# Designing a nanobody against iron-regulated protein A

The target is iron-regulated protein A (IrpA) from Synechococcus elongatus.

Target sequence: LITNQTIQGFVDQVVVPSYVSVAAGATQLEQALQTYQQAPTAANLEAARQAWRVARDRWEQTECFAFGPADSEGFDGAMDTWPIDRQGLKTAAAQPVEQREDSRKGFHAIEELLFAATEPTLSDRQHLVILATDLTKQAQGLVTRWQQASDQPAYRSVLLSAGSTDSAYPTLNAAGTEIVQGLVDSLSEVASEKIGGPLETQEPDRFESFVSRNTLSDLRNNWTGAWNVYRGQRSDGVAAGSLQQRLQQQHPVIAQQLDQQFATARQALWAIPEPIETNLASPRGKVAVLTAQTAIAAVSDTLERQVLPLVQ

Starting nanobody, numbered sequentially along the chain: EVQLVESGGGLVQPGGSLRLSCAASGRTFSSYAMGWFRQAPGQEREFVALISRSGGSTYYSDSAKGRFTISRDNAKNTVYLQMNSLKPEDTGVYFCAAKRGYSYYPTDASYDYWGQGTQVTVSS

Computed backbone of the complex, before any changes:
Amino acid sequence: LITNQTIQGFVDQVVVPSYVSVAAGATQLEQALQTYQQAPTAANLEAARQAWRVARDRWEQTECFAFGPADSEGFDGAMDTWPIDRQGLKTAAAQPVEQREDSRKGFHAIEELLFAATEPTLSDRQHLVILATDLTKQAQGLVTRWQQASDQPAYRSVLLSAGSTDSAYPTLNAAGTEIVQGLVDSLSEVASEKIGGPLETQEPDRFESFVSRNTLSDLRNNWTGAWNVYRGQRSDGVAAGSLQQRLQQQHPVIAQQLDQQFATARQALWAIPEPIETNLASPRGKVAVLTAQTAIAAVSDTLERQVLPLVQ
Amino acid sequence: EVQLVESGGGLVQPGGSLRLSCAASGRTFSSYAMGWFRQAPGQEREFVALISRSGGSTYYSDSAKGRFTISRDNAKNTVYLQMNSLKPEDTGVYFCAAKRGYSYYPTDASYDYWGQGTQVTVSS
Repeated sequence: LITNQTIQGFVDQVVVPSYVSVAAGATQLEQALQTYQQAPTAANLEAARQAWRVARDRWEQTECFAFGPADSEGFDGAMDTWPIDRQGLKTAAAQPVEQREDSRKGFHAIEELLFAATEPTLSDRQHLVILATDLTKQAQGLVTRWQQASDQPAYRSVLLSAGSTDSAYPTLNAAGTEIVQGLVDSLSEVASEKIGGPLETQEPDRFESFVSRNTLSDLRNNWTGAWNVYRGQRSDGVAAGSLQQRLQQQHPVIAQQLDQQFATARQALWAIPEPIETNLASPRGKVAVLTAQTAIAAVSDTLERQVLPLVQ
Repeated sequence: EVQLVESGGGLVQPGGSLRLSCAASGRTFSSYAMGWFRQAPGQEREFVALISRSGGSTYYSDSAKGRFTISRDNAKNTVYLQMNSLKPEDTGVYFCAAKRGYSYYPTDASYDYWGQGTQVTVSS
């Protein structure tokens, strides 16, 4: 099922471009926050808030391939830890960011200071720039770890050398297992935890991005990231050698089922009324959220039960 | 599905140390983030510590920070909790738990698989 072309397309058409896009978004957020600090107008606040949403969108499309350096070298923790330590964040402004626990930095620390009040204070504006500079450094570091060798090989090279004794992936199927497992784990987490937790408790503040009311965008971007990995590219169409194309060739019934399930999950996610945080309580909102939860779980279940065995 | 078995609990004096272990069997251990939770009699289960799939990131409750260290050995399918400077309020049943995914969730509802627990008692 998995070929060298499959792995190369995954890395070069999806993963690396996605991390480059995150770094660009983080840089733009940093610049918007610097401008807001220097000129704290309502327009600059809105621009900074929008830049956060753009950077967040790009980051959330990387969820299903957060293995390797993102995990082992702590980038995911530094960038995306939630919940944050709200009280510790308030007192941490004098603490060097590189010495802070992950609960006092990253996307959600920025979210708290940028969105929780109608207007950030002077101290908040100074702190936001420090946090965004670190976010940019982490995002750029993650790109570097995938693209450039240093005292460790570029992670691109680790994946592209699958099947050699010098790779963490002793076979093509080991690399394929990591890719498919990433899809399973990300989508399962969306259904059972990101949607399921708040739905079960009926507590909207259990949505991960409730402070900014950005959770529905996060979920839609998680789907988009998984869809891009399945198709082997970020643009429209189906990449040659992609997981989707290989399944269409070798297991057309599974491919047809999975294509339909992705489409159904997309339709359900985009049907949820915005923002999810305030619409969860309504009968229409609950039905839409349950429908999306079920549809996303179906994609993950097919990947786990029918696709994962084919790469193992 | 993964099965989890905790060990290393016991009776210890205040200021003492214990090291808890959680052995995993079943599906691939390295696909799971791992957590420790505890429950005192008559109280809700509370988060103690979490470690990411590869061990690259950790997260601690306020009560655990600075005293407890979570670690894992994926070759041995085991997660550990080193508990130092133990206090009577640390007394309870300690549970190992596993979740799939890449996000860090310090709530018990996020965990799919649970051990039976091991008793830790801190008293003179």

All structures and changes in binding described here are computational predictions, not experimental observations.

## The three binding loops and position 108

Is Arg27Phe/Tyr59Asp/Asp108Ser in the binder harmful or helpful? Very harmful, the prediction says. In the starting design, Tyr59 in CDR2 rests against the target's Ser103, while Arg27 in CDR1 and Asp108 in CDR3 have no lasting partners. The variant cannot be placed reliably on the target, so no single substitution can be blamed.

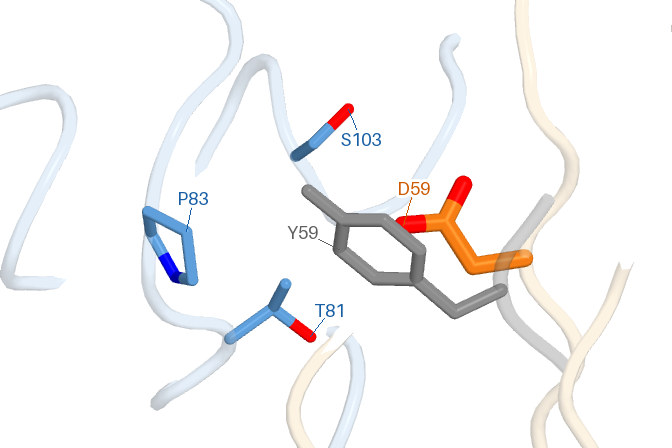
Tyr59Asp near target Thr81, Pro83 and Ser103, with the old side chain in gray, the new one in orange and target residues in blue. The close-ups each come from a single predicted structure, whose polar contacts are dashed; the description keeps to bonds found in a majority of the models.

Does Arg27Phe/Tyr59Asp/Asp108Pro make the nanobody a less effective binder? Yes, it is predicted to be far less effective. Again no trustworthy binding arrangement emerges. The substitutions shared with the previous variant are natural suspects, but both variants also remove Asp108.

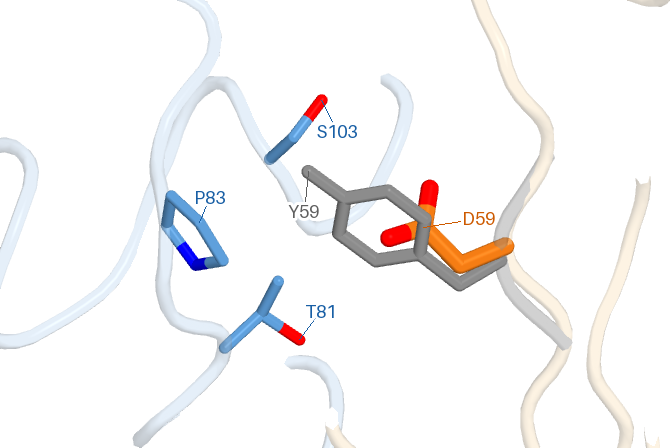
Tyr59Asp beside target Thr81, Pro83 and Ser103.

Does the binder attach better after Asp108Ser alone? No, it is expected to attach slightly less well, and the starting design remains the current lead. Neither side chain holds on to the target, but binder Lys99 loses its salt bridge to target Glu193. Position 108 may therefore act indirectly, through the shape of CDR3.

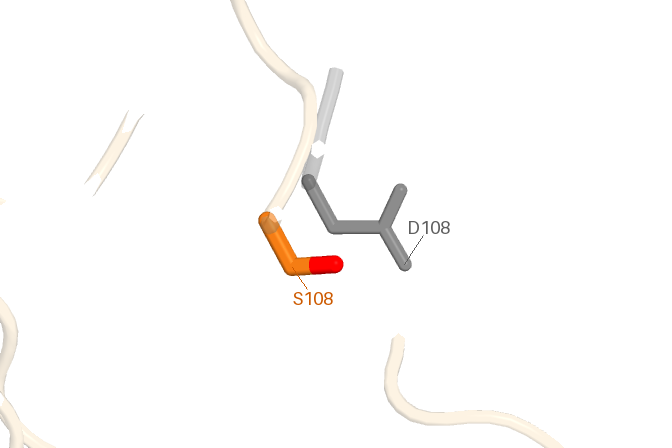
Asp108Ser, with no target residue close enough to show.

## CDR2, CDR3 and the acidic surface

What is Ser54Tyr/Thr107Tyr likely to do to binding? It is predicted to enhance it greatly, and this variant becomes the current lead. Tyr54 gives up serine's side-chain hydrogen bonds to target Asp71 and Ser72, but lies against both and keeps the backbone bond to Asp71. In CDR3, where Thr107 has no stable contact, Tyr107 reaches target Trp82 and Arg206, whose flat groups suit an aromatic neighbor. Binder Gly56 also gains a backbone hydrogen bond to Asp71, and Tyr59 settles against target Pro83. Either substitution, or both, could be responsible.

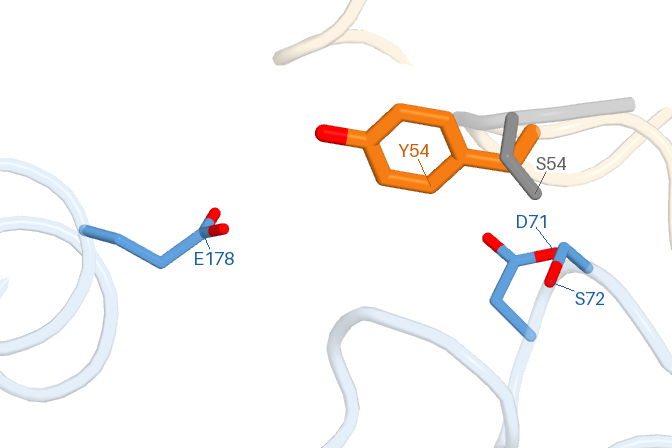
Ser54Tyr with target Asp71, Ser72 and Glu178.

Is Tyr54Ser/Tyr59Asp/Ser103Lys likely to make the binder stickier? No, it is modelled as less sticky. Ser54 recovers its hydrogen bonds, and binder position 103 trades hydrogen bonds with target Glu63 and Glu189 for salt bridges with Asp76 and Asp80. However, Asp59 loses tyrosine's contacts with target Thr81 and Pro83 and puts a negative charge near target Glu101. That repulsion may contribute, as may the lost bridge from binder Arg53 to target Asp185.

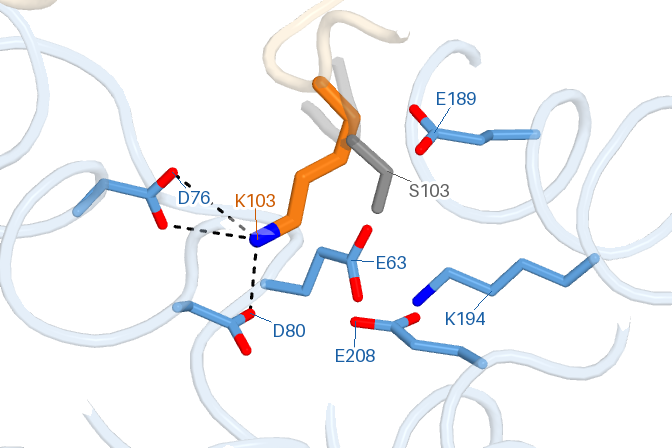
Ser103Lys among target Glu63, Asp76, Asp80 and Glu189.

Would Ser103Lys alone be a gain or a loss? Neither, by the prediction, so the current lead stands. The lysine bridges to target Asp80 and keeps the backbone hydrogen bond to Glu189. Serine's side-chain bonds disappear, along with the Arg53 bridge to target Asp185, so gains and losses may simply cancel.

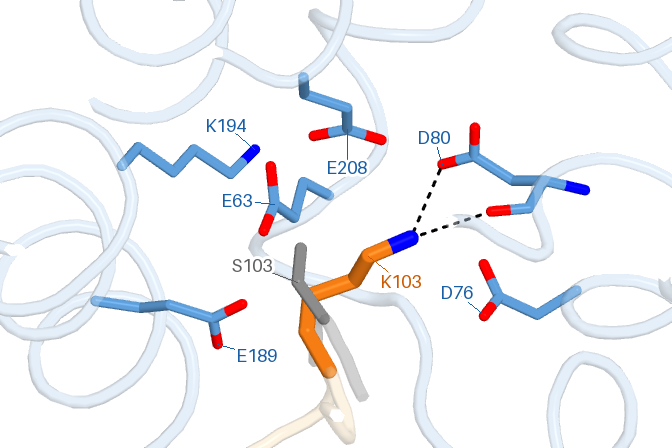
Ser103Lys with target residues including Glu63, Asp80 and Glu189.

Is Asp108Pro harmful or helpful? Very harmful to predicted binding. Like the aspartate, the proline has no steady target partner, but contacts shift in CDR2. Arg53 switches from target Asp185 to Glu178, Tyr59 moves its hydrogen bond from target Pro83 to Thr81, and Gly56 releases target Asp71. Proline restricts the backbone and may reposition CDR3 in this design, though the contacts hardly explain so large a drop.

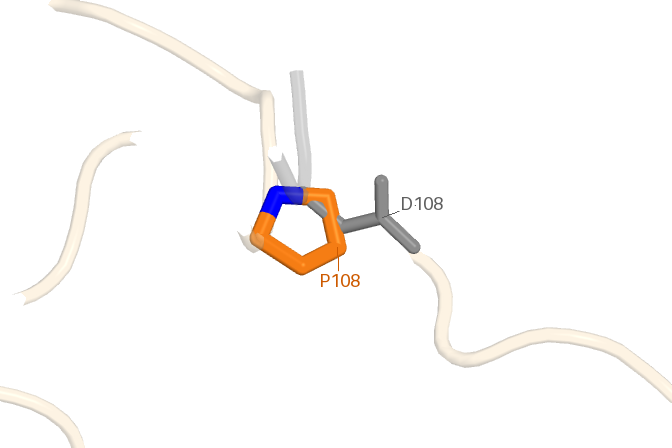
Asp108Pro, with no target residue near enough to draw.

## CDR1 and the patch around target Trp82

Does Ser31Trp/Tyr54Ser/Ser103Lys render the binder less effective? No, it is computed to be slightly more effective, and it becomes the current lead. Ser31 in CDR1 has no regular partner, whereas the broad Trp31 ring lies along target Thr177, Glu178 and Gln181 on a helix. Ser54 regains its hydrogen bonds, Lys103 pairs with target Asp76 and Asp80, and Arg53 moves from target Asp185 to Glu178. The added helix packing is a plausible source of the gain, although Ser31Trp is not tested alone.

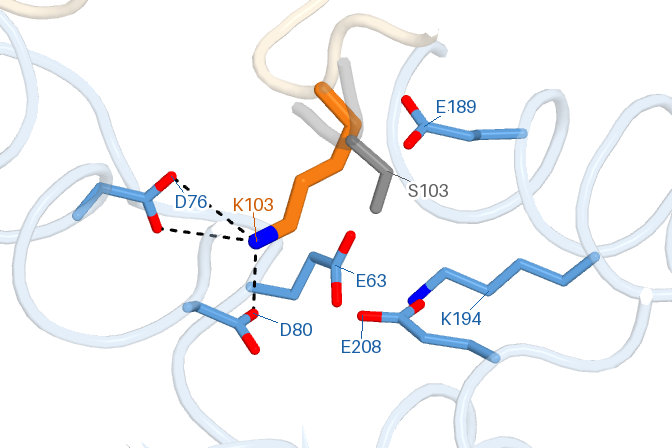
Ser103Lys near target Glu63, Asp76, Asp80 and Glu189.

After Arg27Phe/Tyr107Trp, does the binder attach better? No, it is predicted to attach about as before, and neither substitution is kept. Phe27 finds no partner. Trp107 adds target Pro83 to the existing contacts with Trp82 and Arg206, but small losses elsewhere, including Trp31's contact with target Glu178, may offset this.

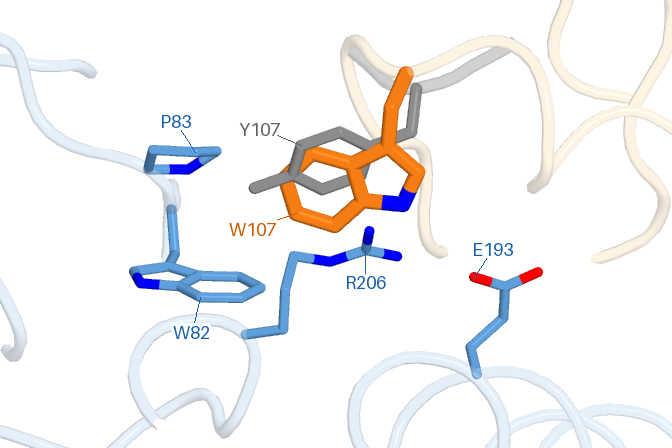
Tyr107Trp with target Trp82, Pro83, Glu193 and Arg206.

What is Thr58Lys/Tyr107Trp likely to do to binding? Next to nothing is expected, so the current lead stays. Thr58 in CDR2 only grazes target Asp102, and lysine forms no lasting bridge there despite its opposite charge. Trp107 again reaches target Pro83, while Tyr59 shifts its hydrogen bond from that residue to Thr81.

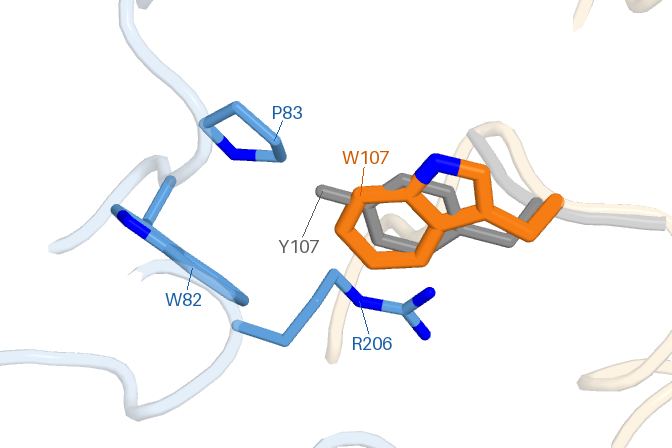
Tyr107Trp beside target Trp82, Pro83 and Arg206.

Is Tyr59Asp/Tyr107Trp/Asp108Pro likely to make the binder stickier? Yes, slightly stickier in the prediction, and all three substitutions pass into the current lead. Trp107 covers target Trp82, Pro83 and Arg206, Asp59 gives up tyrosine's contacts, and Pro108 makes none of its own. This is surprising, since Asp108Pro alone does badly in an earlier lead and Asp59 has so far appeared only in poorer variants. Perhaps proline suits the loop better beside tryptophan, but the contacts do not settle it.

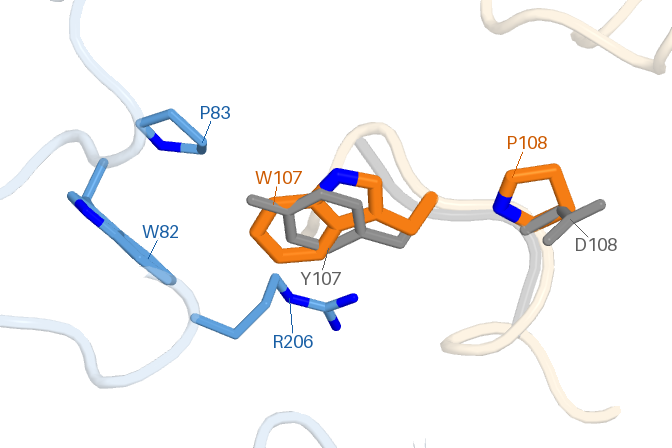
Tyr107Trp and Asp108Pro with target Trp82, Pro83 and Arg206.

Would Arg27Phe/Trp31Tyr/Trp107Thr be a gain or a loss? A large predicted loss. Tyr31 still touches target Thr177 but no longer Glu178 or Gln181, and Thr107 leaves target Trp82 and Pro83, only brushing Arg206. Phe27 stays unengaged, while binder Lys103 swaps target Asp76 for Glu208 and comes near the target's positive Arg56 and Lys194. Shrinking both tryptophans probably removes too much packing, though their shares cannot be separated.

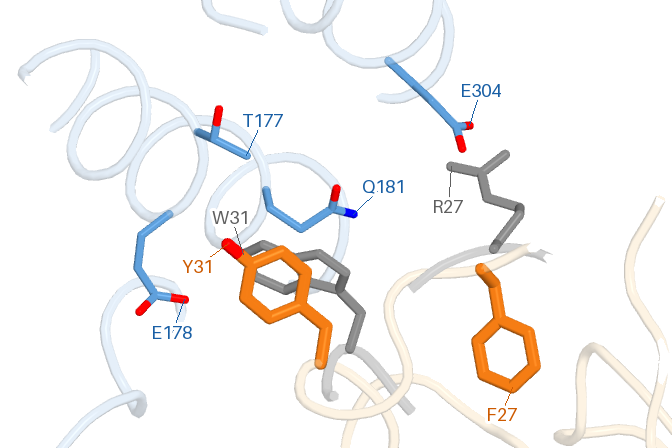
Trp31Tyr and Arg27Phe with target Thr177, Glu178, Gln181 and Glu304.

## Positions 27, 30 and 58

Is Arg27Phe by itself harmful or helpful? Neither, according to the prediction, and it is not kept. Neither residue engages the target consistently, which suggests that the previous loss comes from position 31, position 107 or both.

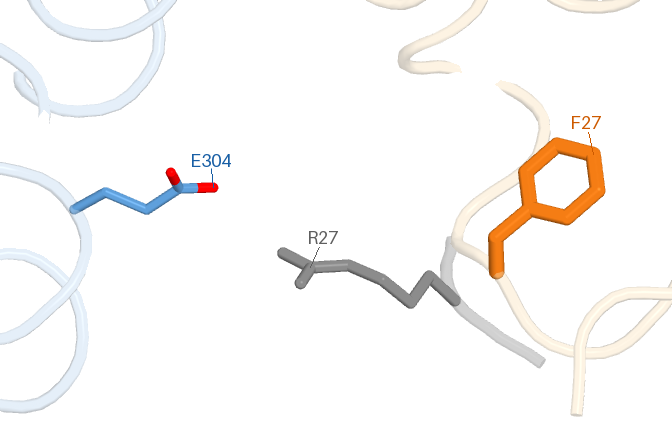
Arg27Phe with target Glu304.

Does Arg27Phe/Ser30Asp/Thr58Lys make the binder less effective? No, it is modelled as about equally effective, and the current lead is unchanged. None of these positions has a stable target contact before or after, which may be why changing their charges matters so little.

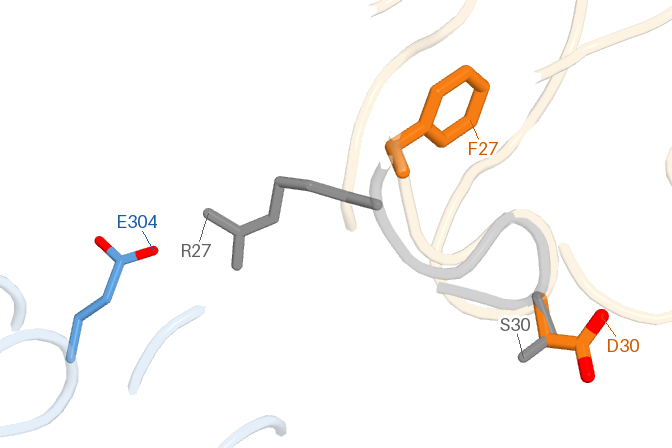
Arg27Phe and Ser30Asp with target Glu304.

## CDR3 and the target loop around Ala66

Does the binder attach better after Tyr102Thr? No, it is predicted to attach less well, so tyrosine stays. Its ring nestles against target Cys64, Ala66, Phe67 and Gly182. Threonine instead hydrogen-bonds to the backbone of Ala66 and touches Asp71, which apparently cannot replace the ring's fit against that largely nonpolar patch.

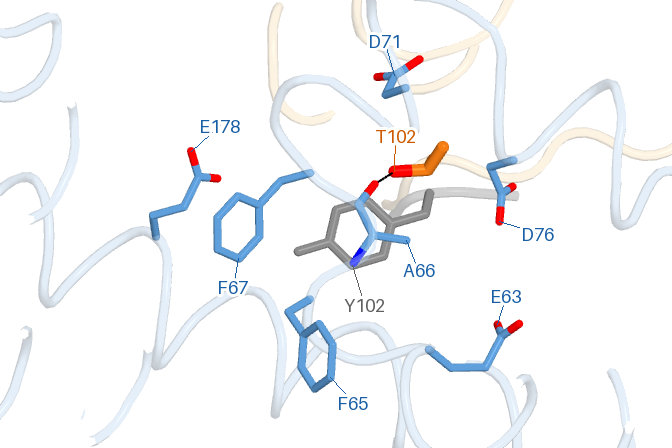
Tyr102Thr with target residues including Phe65, Ala66, Phe67 and Asp71.

## The whole interface

The best design overall carries Ser31Trp/Tyr59Asp/Ser103Lys/Thr107Trp/Asp108Pro. It is predicted to bind far better than the starting nanobody, with a confidently modelled interface.

Final sequence: EVQLVESGGGLVQPGGSLRLSCAASGRTFSWYAMGWFRQAPGQEREFVALISRSGGSTDYSDSAKGRFTISRDNAKNTVYLQMNSLKPEDTGVYFCAAKRGYKYYPWPASYDYWGQGTQVTVSS

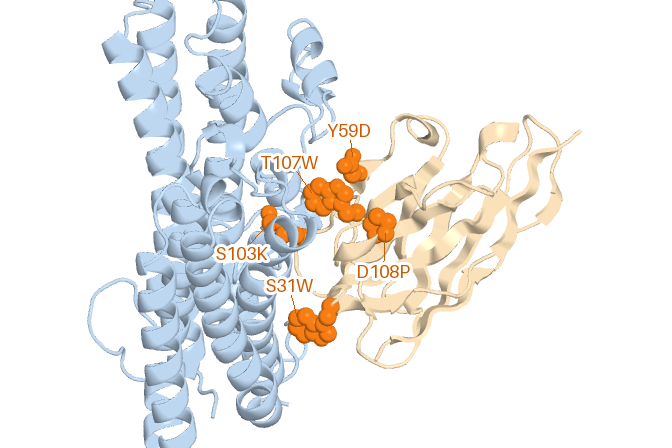
The final complex, with the target in pale blue, the binder in pale orange and side chains that differ from the start as orange spheres.

The predictions favor large aromatic side chains at three binder positions: tryptophan at 31 against the target helix bearing Thr177 and Gln181, tyrosine at 102 against target Ala66 and Phe67, and tryptophan or tyrosine at 107 against target Trp82 and Arg206. Only position 102 is tested in isolation. Binder Tyr105 and Pro106 extend the packing over target Trp82 and Pro83.

Around these rings, the favored designs meet an acidic surface with positive charges and hydrogen-bond donors. Binder Arg53 pairs with target Glu178, Lys65 with Glu101, Lys99 with Glu189, and Arg100 with Asp185 and Glu304. Binder Lys103 reaches Asp76 and Asp80, although serine does about as well there. The binder's Ser52 and Ser54 bond to target Asp71, and its Ser110 to Glu193.

The predictions argue against shrinking the rings at 31, 102 and 107, and show no benefit from the charge changes at 27, 30 and 58. Asp59 and Pro108 call for caution: both appear in the best design and in some of the poorest, so neither should be assumed to transfer to another sequence.